Engineer: The target is a DUF982 domain-containing protein from an unclassified Mesorhizobium, and the site is a largely helical surface rich in arginine. The binder is an antibody Fv.

Target sequence: MDHAHAISLVTMARHAWLNGFPITADVYMRQALRCANRLRDGRYKRQIFVIRNKMRPRVAAALSPSPVGV

Starting design: VH: QVQLQQWGAGLLKPSETLSLTCGVYGESISDYFWSWVRQPPGKRLEWIGEILNGGPAEYHPSLKSRVTISLDMSKNQFSLNLTSVTAADTAVYFCARLIDDGTPSFDPWGQGTLVTVSS VL: DIQMTQSPSFVSASVGDRVTITCRASQGIGKYLAWYQQKPGKAPKLVIYAASNLQSGVPSRFSGSGSGTEFTLTISSLQPEDFATYYCQHVAYGPSFGQGTKLEIK

Structure prediction before any mutation:
């Protein structure tokens, strides 16, 4: 595996997200993080982490916690 | 062939820190997301958070201010710390691997640790 | 967060019965759904991944179906070892579990 594979996963995630498939996008982003981790590219891993967090719902909505509180 | 075994203190007083460790056997910890999940008595399973080696970890928003997940490559272990516990933190705590061959799922799981916080 | 709702919460059934358990997601999750079996005092065990794929070592009487927001787990002929609590779960986009379905002997 190489850096091009990680970039491809992030690209596929962005396309999925823009096309209304946020679950698929997050699956690709986890895989991209694993790929960056195997490459030992800590800077790219942090960039991927930032992108992933922009795709997911904000933590600020924690006023309505998940079913964990049920 | 991968097996998870967990340990840590199971009886706590309010305000103490819960500390659990999960040992990974049969595979390197470095290439997977590792998770903690808990189950309060008679209630559903609750995801606590996840870590990939080298971090950063990701946590459920309702626990983020009190939880730390860390990973020790040299021991092939990862851990859970939950500070300022209350009776609401009484649960069975499980560690689990996120396996992802294109579709993620949790497999395997640790054996579970009952943590009781006295009232 | 995506909410996972199971129905029924409780099933009373006999050995040999066919049982179907339903899981509904509050928004579409594609096929990113897993089913787990949990016996008292034990950790959950993966049964079905990707909505319909049988995990290795799980008997073929278990099957899963569905996509999007509605999913089912079916046990075609109950065996004594199948009495347990069953949970659905999505793992992407902030993992969450259904409230469980307890399958008990009639």
């Amino acid at each position: 595996m190489d850096h091009a594979h990680a970039i491809s996963l992030v690209t596929m995630a962005r396309h999925a997200w823009l096309n209304g498939f946020p679950i698929t996008a997050d699956v690709y982003m986890r895989q991209a993080l694993r790929c960056a981790n195997r490459l030992r590219d800590g800077r790219y891993k942090r960039q991927i982490f930032v992108i992933r967090n922009k795709m997911r719902p904000r933590v600020a909505a924690a006023l309505s916690p998940s079913p964990v509180g049920v | 062939q991968v097996q998870l075994q967990q340990w840590g203190a199971g009886l706590l007083k309010p305000s103490e820190t819960l500390s659990l460790t999960c040992g990974v056997y049969g595979e390197s910890i470095s290439d997977y997301f590792w998770s903690w999940v808990r189950q309060p008595p008679g209630k559903r399973l609750e995801w606590i958070g996840e870590i990939l080696n080298g971090g950063p970890a990701e946590y459920h928003p309702s626990l983020k201010s009190r939880v730390t997940i860390s990973l020790d490559m040299s021991k092939n272990q990862f851990s859970l710390n939950l500070t300022s516990v209350t009776a609401a933190d009484t649960a069975v705590y499980f560690c689990a691997r996120l396996i992802d061959d294109g579709t993620p799922s949790f497999d395997p799981w640790g054996q579970g640790t009952l943590v009781t916080v006295s009232s | 967060d995506i909410q996972m709702t199971q129905s029924p919460s409780f099933v009373s059934a006999s050995v040999g019965d066919r049982v179907t358990i339903t899981c509904r997601a509050s928004q579409g999750i594609g096929k990113y759904l897993a089913w787990y079996q949990q016996k008292p005092g034990k950790a959950p065990k993966l049964v079905i991944y990707a909505a319909s794929n049988l995990q290795s070592g799980v008997p073929s009487r278990f099957s899963g179906s569905g996509s999007g927001t509605e999913f089912t787990l079916t046990i075609s002929s109950l065996q004594p070892e199948d009495f347990a609590t069953y949970y659905c779960q999505h793992v992407a986009y902030g993992p969450s579990f259904g409230q469980g379905t307890k399958l008990e002997i009639k």

Analyst: All the structures are predicted, and every binding outcome comes from scoring their interfaces rather than from measurement. Numbering is sequential along each chain. Binder residues carry VH or VL, and the others belong to the target. Each trial is compared with the parent, the best design so far.

Engineer: What does VH F33Y do in CDR-H1?

Analyst: It is strongly disfavored by the calculation. VH Phe33 lies against Arg30, Leu33 and Arg34, whereas the variant has no reliable pose. The added hydroxyl may be hard to accommodate there.

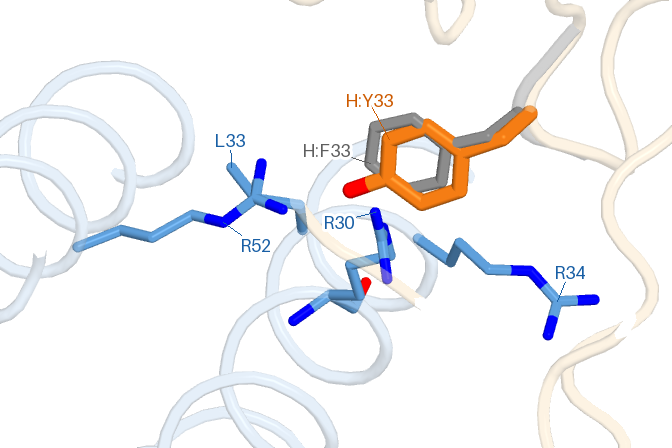
VH F33Y near Arg30, Leu33, Arg34 and Arg52, with the old side chain gray, the new one orange and target residues blue. The close-ups each come from a single predicted structure, whose polar contacts are dashed; a bond that most other predictions lack is treated as absent in the text.

Engineer: And VH G54Y, in CDR-H2?

Analyst: The predicted effect is strongly negative. VH Gly54 only grazes Lys45, and with tyrosine the complex cannot be placed confidently. The loop may need glycine's small size or flexibility.

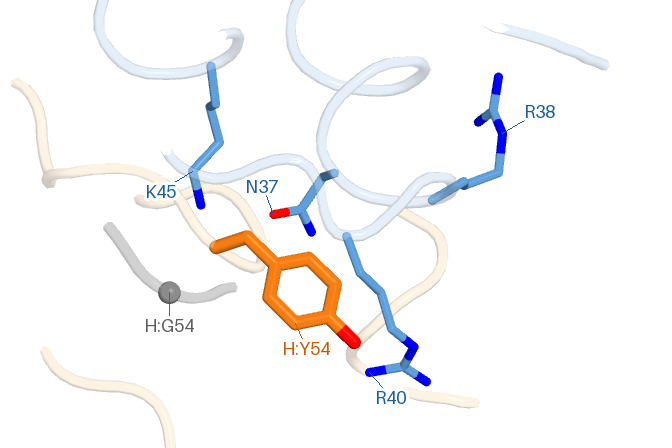
VH G54Y near Asn37, Arg38, Arg40 and Lys45.

Engineer: How does VL A92K fare in CDR-L3?

Analyst: It is far inferior by the score. VL Ala92 rests on Ile23, and lysine yields no dependable pose. A long, positive side chain plausibly suits neither that nonpolar contact nor the arginine-rich surroundings.

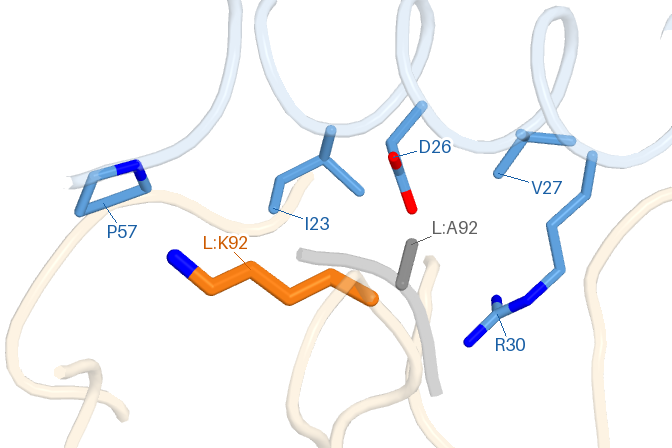
VL A92K near Ile23, Asp26, Val27 and Arg30.

Engineer: What about VH P104N, in CDR-H3?

Analyst: It is predicted to improve binding greatly, and the variant becomes the parent. VH Pro104 packs against Val27, while asparagine hydrogen-bonds to Arg30. The pose shifts: the backbones of VH Asp101 and VH Gly102 bond to Gln31 and Arg30 respectively, and VH Thr103 takes over Val27. Some packing on Leu33 and Arg34 goes, as does the VH Glu50 salt bridge to Arg52. Removing proline's rigid ring may let the loop settle against the helix.

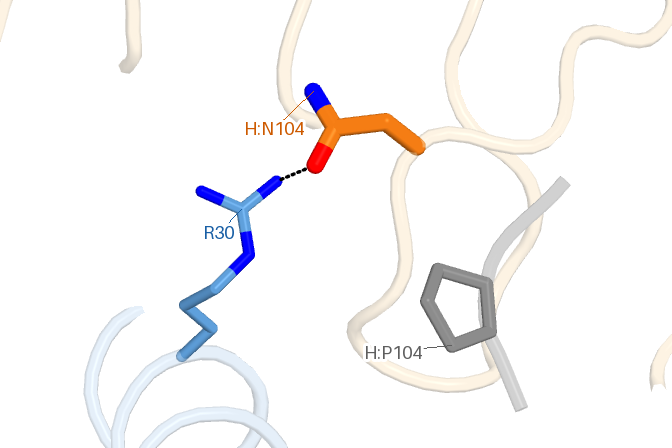
VH P104N beside Arg30.

Engineer: Suppose VH F33Y comes with VL Y32F, in CDR-L1?

Analyst: The calculation strongly disfavors the pair. VH Tyr33 keeps the ring packing and bonds to the Arg30 backbone. VL Phe32 trades Ile23 for Tyr28 and, lacking a hydroxyl, loses the hydrogen bond to Thr24. CDR-H3 contacts with Gln31 and Val27 also disappear. This trial cannot apportion the blame.

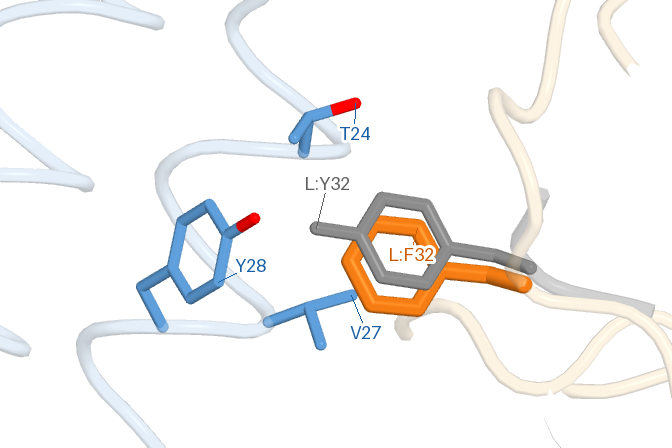
VL Y32F with Thr24, Val27 and Tyr28.

Engineer: What happens with VH Y32N, in CDR-H1?

Analyst: It is predicted to impair binding severely. VH Tyr32 lies against Arg34, and the variant's placement is uncertain. Asparagine probably cannot replace the broad face that a ring offers arginine.

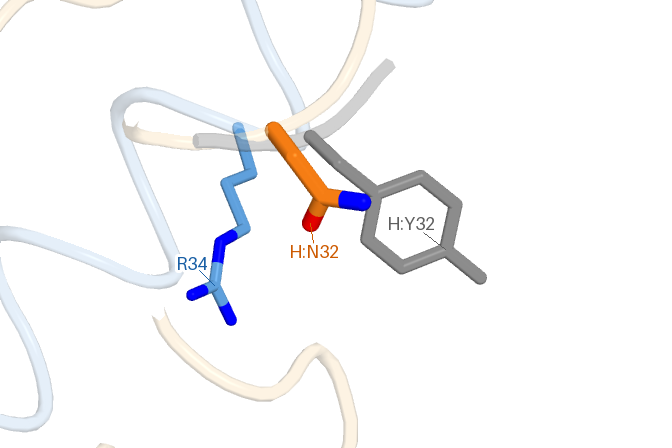
VH Y32N beside Arg34.

Engineer: And VH F33Y alone on this parent?

Analyst: By the score it is far inferior. Tyrosine bonds to the Arg30 backbone but gives up packing on Arg34, which VH Asp100 picks up. VH Gly55 also loses its bond to Lys45. The new hydrogen bond apparently fails to pay for the disturbance.

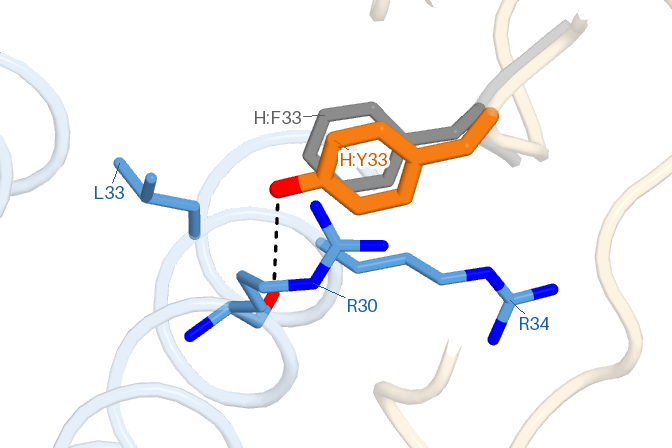
VH F33Y with Arg30, Leu33 and Arg34.

Engineer: How about VH Y32S?

Analyst: Its predicted effect is large and negative. Serine makes no lasting contact where the ring met Arg34. The pose moves, regaining some starting contacts but losing CDR-H2 bonds to Asn37 and Lys45 and packing on Arg38. Both small polar replacements suggest that the ring matters.

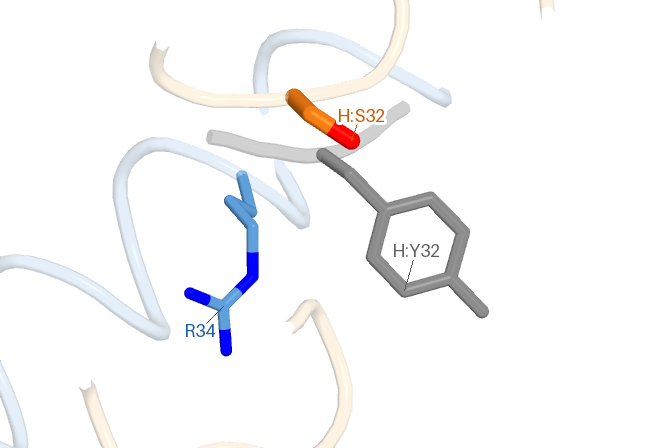
VH Y32S beside Arg34.

Engineer: What of VH S30Y in CDR-H1 together with VH E58D in CDR-H2?

Analyst: The combination is disfavored by the calculation. VH Tyr30 packs against Asn37 and Arg40, replacing a backbone bond to Asn37. VH Asp58, though shorter than glutamate, keeps the salt bridges to Arg52 and Arg56. Neither mutation can be singled out here.

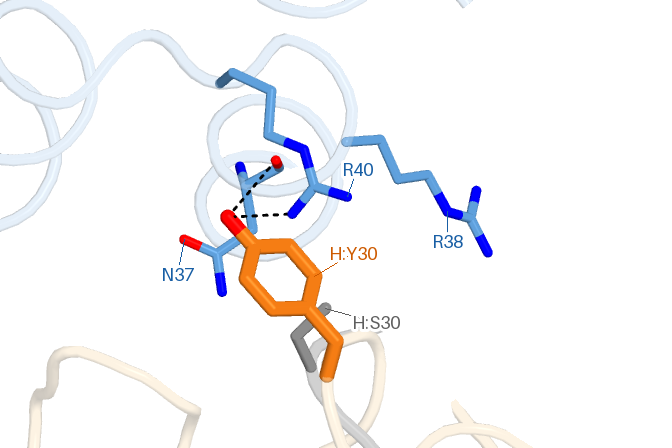
VH S30Y with Asn37, Arg38 and Arg40.

Engineer: And VH S30Y by itself?

Analyst: That too is inferior by the score. It keeps the backbone bond to Asn37, adds packing on Asn37 and Arg40, and hydrogen-bonds to Arg40. These richer contacts do not explain the decline.

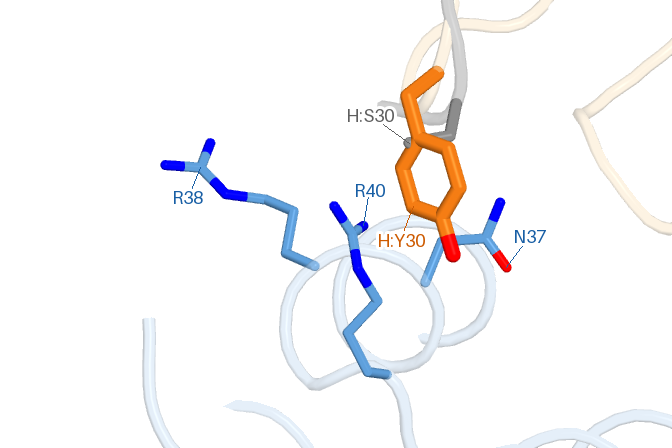
VH S30Y near Asn37, Arg38 and Arg40.

Engineer: What does VL A92N do?

Analyst: It is heavily disfavored by the calculation. VL Ala92 now only brushes Ile23 and Leu63, yet asparagine leaves no trustworthy pose. As with lysine, a larger, polar side chain may not fit beside these nonpolar residues.

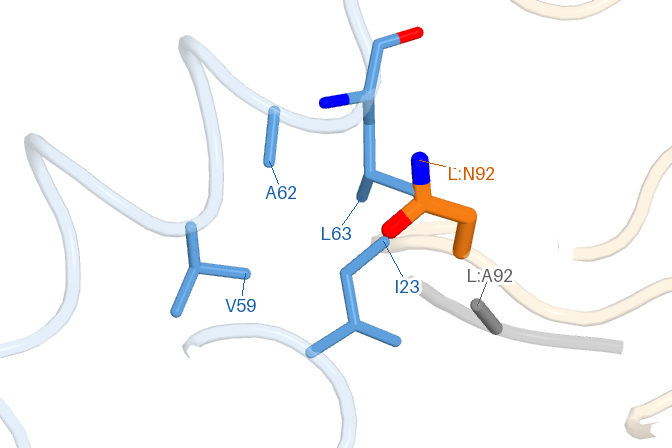
VL A92N near Ile23, Val59, Ala62 and Leu63.

Engineer: How do VH L52Y and VH G54S fare together in CDR-H2?

Analyst: They are predicted to impair binding greatly. In the parent, VH Leu52 sits against Leu33 and Asn37, and VH Gly54 skims Lys45. The variant has no reliable placement. Crowding by the ring or loss of glycine's flexibility could be responsible.

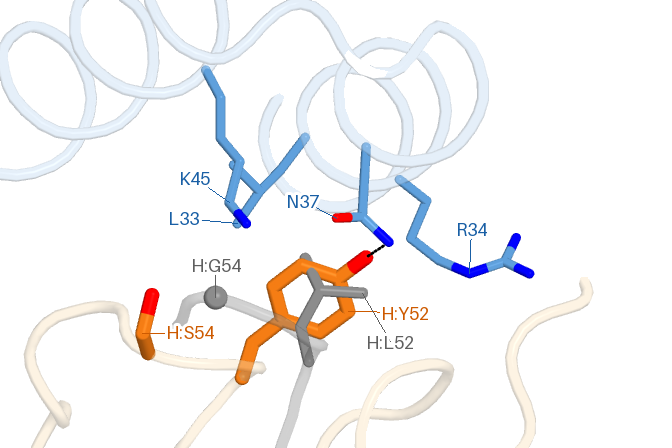
VH L52Y and VH G54S near Leu33, Arg34, Asn37 and Lys45.

Engineer: And VH G55L, in the same loop?

Analyst: The calculation favors it, so it joins VH P104N in the parent. The backbone bond from VH Gly55 to Lys45 gives way to leucine packing on Leu33 and Phe49, while VH Leu52 leaves Asn37. Covering that hydrophobic patch probably outweighs the losses.

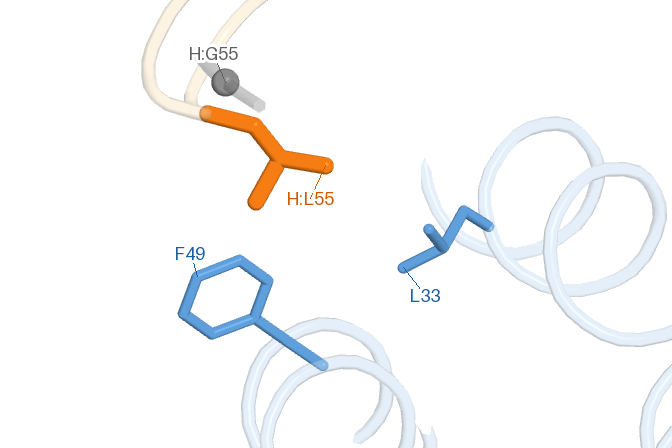
VH G55L with Leu33 and Phe49.

Engineer: How does VH F33Y behave in this background?

Analyst: The predicted effect is strongly negative. The ring keeps Arg30 but loses Arg34. New contacts with Arg40 and Thr24 appear elsewhere, and VL Gln27 loses its bond to the Ala62 backbone. Across these parents, the position seems intolerant of the hydroxyl.

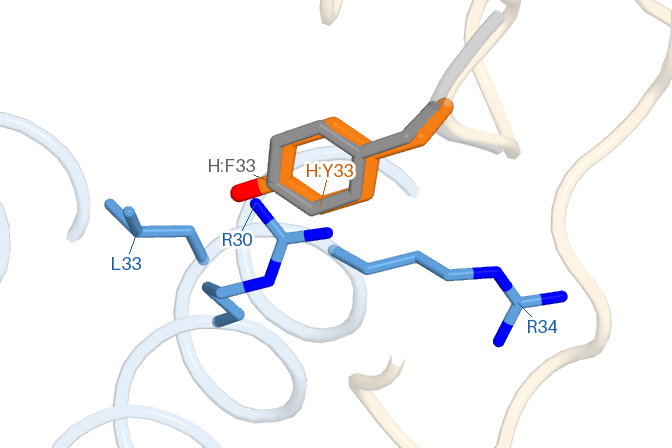
VH F33Y near Arg30, Leu33 and Arg34.

Engineer: What about VH D31G, in CDR-H1?

Analyst: It is far inferior by the score. The backbone bond to Arg34 survives, but packing on Arg38 is gone. Despite extra packing elsewhere, backbone bonds to Asn37, Gln31 and Arg30 are lost. Aspartate may steady the loop while complementing the nearby positive charge.

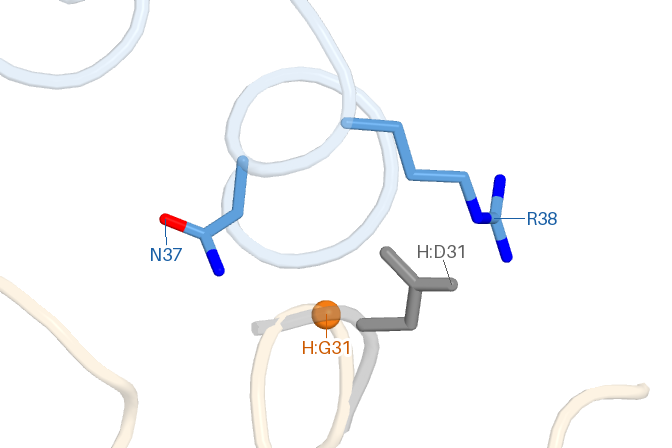
VH D31G with Asn37 and Arg38.

Engineer: And VH D101H, in CDR-H3?

Analyst: This mutation is predicted to impair binding sharply. VH Asp101 bonds to Gln31 through its backbone, whereas histidine hardly reaches it. In the shifted pose VH Asp100 gains a salt bridge to Arg34, but VH Asn53, VH Gly102 and VH Thr103 lose contacts with Asn37, Arg30 and Val27 respectively. Aspartate may help maintain the loop's shape.

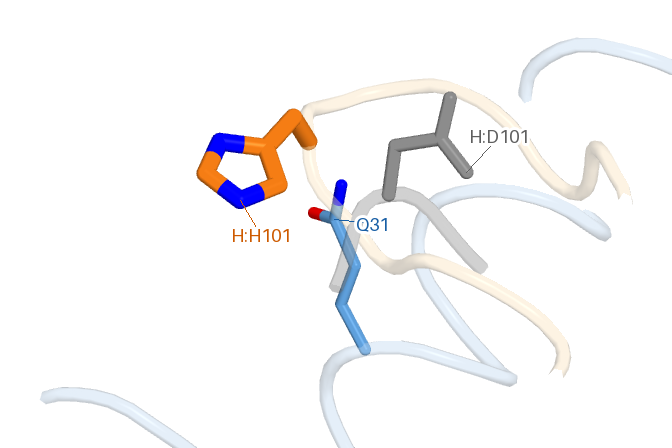
VH D101H beside Gln31.

Engineer: What comes of VH L98E in CDR-H3 with VL Y93G in CDR-L3?

Analyst: The predicted effect is positive, and both are carried forward. Where VH Leu98 only grazes Arg30, glutamate forms a salt bridge, although VH Asn104 loses its bond to that arginine. VL Tyr93 lies against Arg56, Val59 and Leu63, while glycine merely brushes Leu63. VL Tyr32 gains packing on Thr24, and VL Gln27 loses a bond to the Leu63 backbone. Charge pairing may offset the lost packing, but neither mutation is tested alone.

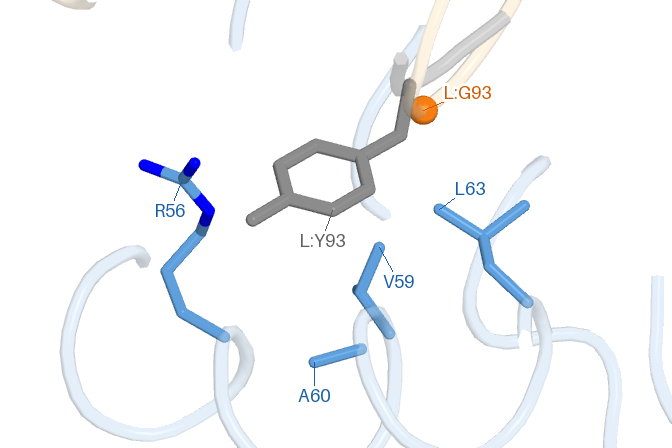
VL Y93G with Arg56, Val59, Ala60 and Leu63.

Engineer: Which design is best overall?

Analyst: The one carrying VH G55L, VH L98E, VH P104N and VL Y93G, which is far superior to the start by the score and has a confidently predicted interface.

Final design: VH: QVQLQQWGAGLLKPSETLSLTCGVYGESISDYFWSWVRQPPGKRLEWIGEILNGLPAEYHPSLKSRVTISLDMSKNQFSLNLTSVTAADTAVYFCAREIDDGTNSFDPWGQGTLVTVSS VL: DIQMTQSPSFVSASVGDRVTITCRASQGIGKYLAWYQQKPGKAPKLVIYAASNLQSGVPSRFSGSGSGTEFTLTISSLQPEDFATYYCQHVAGGPSFGQGTKLEIK

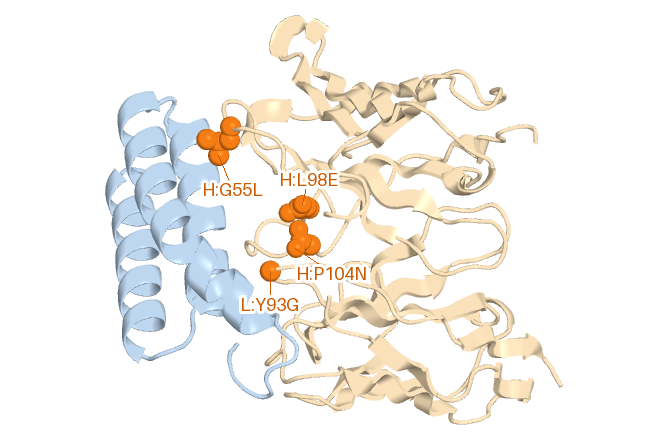
The whole final complex, with the target pale blue, the binder pale orange and side chains that differ from the start as orange spheres.

Engineer: So what does this target want from a binder?

Analyst: The predictions favor acids and aromatic rings facing its arginines. VH Glu50 and VH Glu98 pair with Arg30, VH Glu58 pairs with Arg52 and Arg56, and VH Asp31 lies against Arg38. VH Tyr32 and VH Phe33 cover Arg34. Nonpolar patches suit VH Leu55, on Leu33 and Phe49, and VL Tyr32, on Ile23 and Val27. CDR-H3 does best with VH Asp101 retained and asparagine replacing VH Pro104, so that its backbone meets Arg30 and Gln31.

The predictions argue against tyrosine at VH positions 30, 33 and 54, small polar replacements for VH Tyr32, loss of the aspartates at VH positions 31 and 101, and larger polar side chains in place of VL Ala92. An added contact seems to help only when the surrounding loops can accommodate it.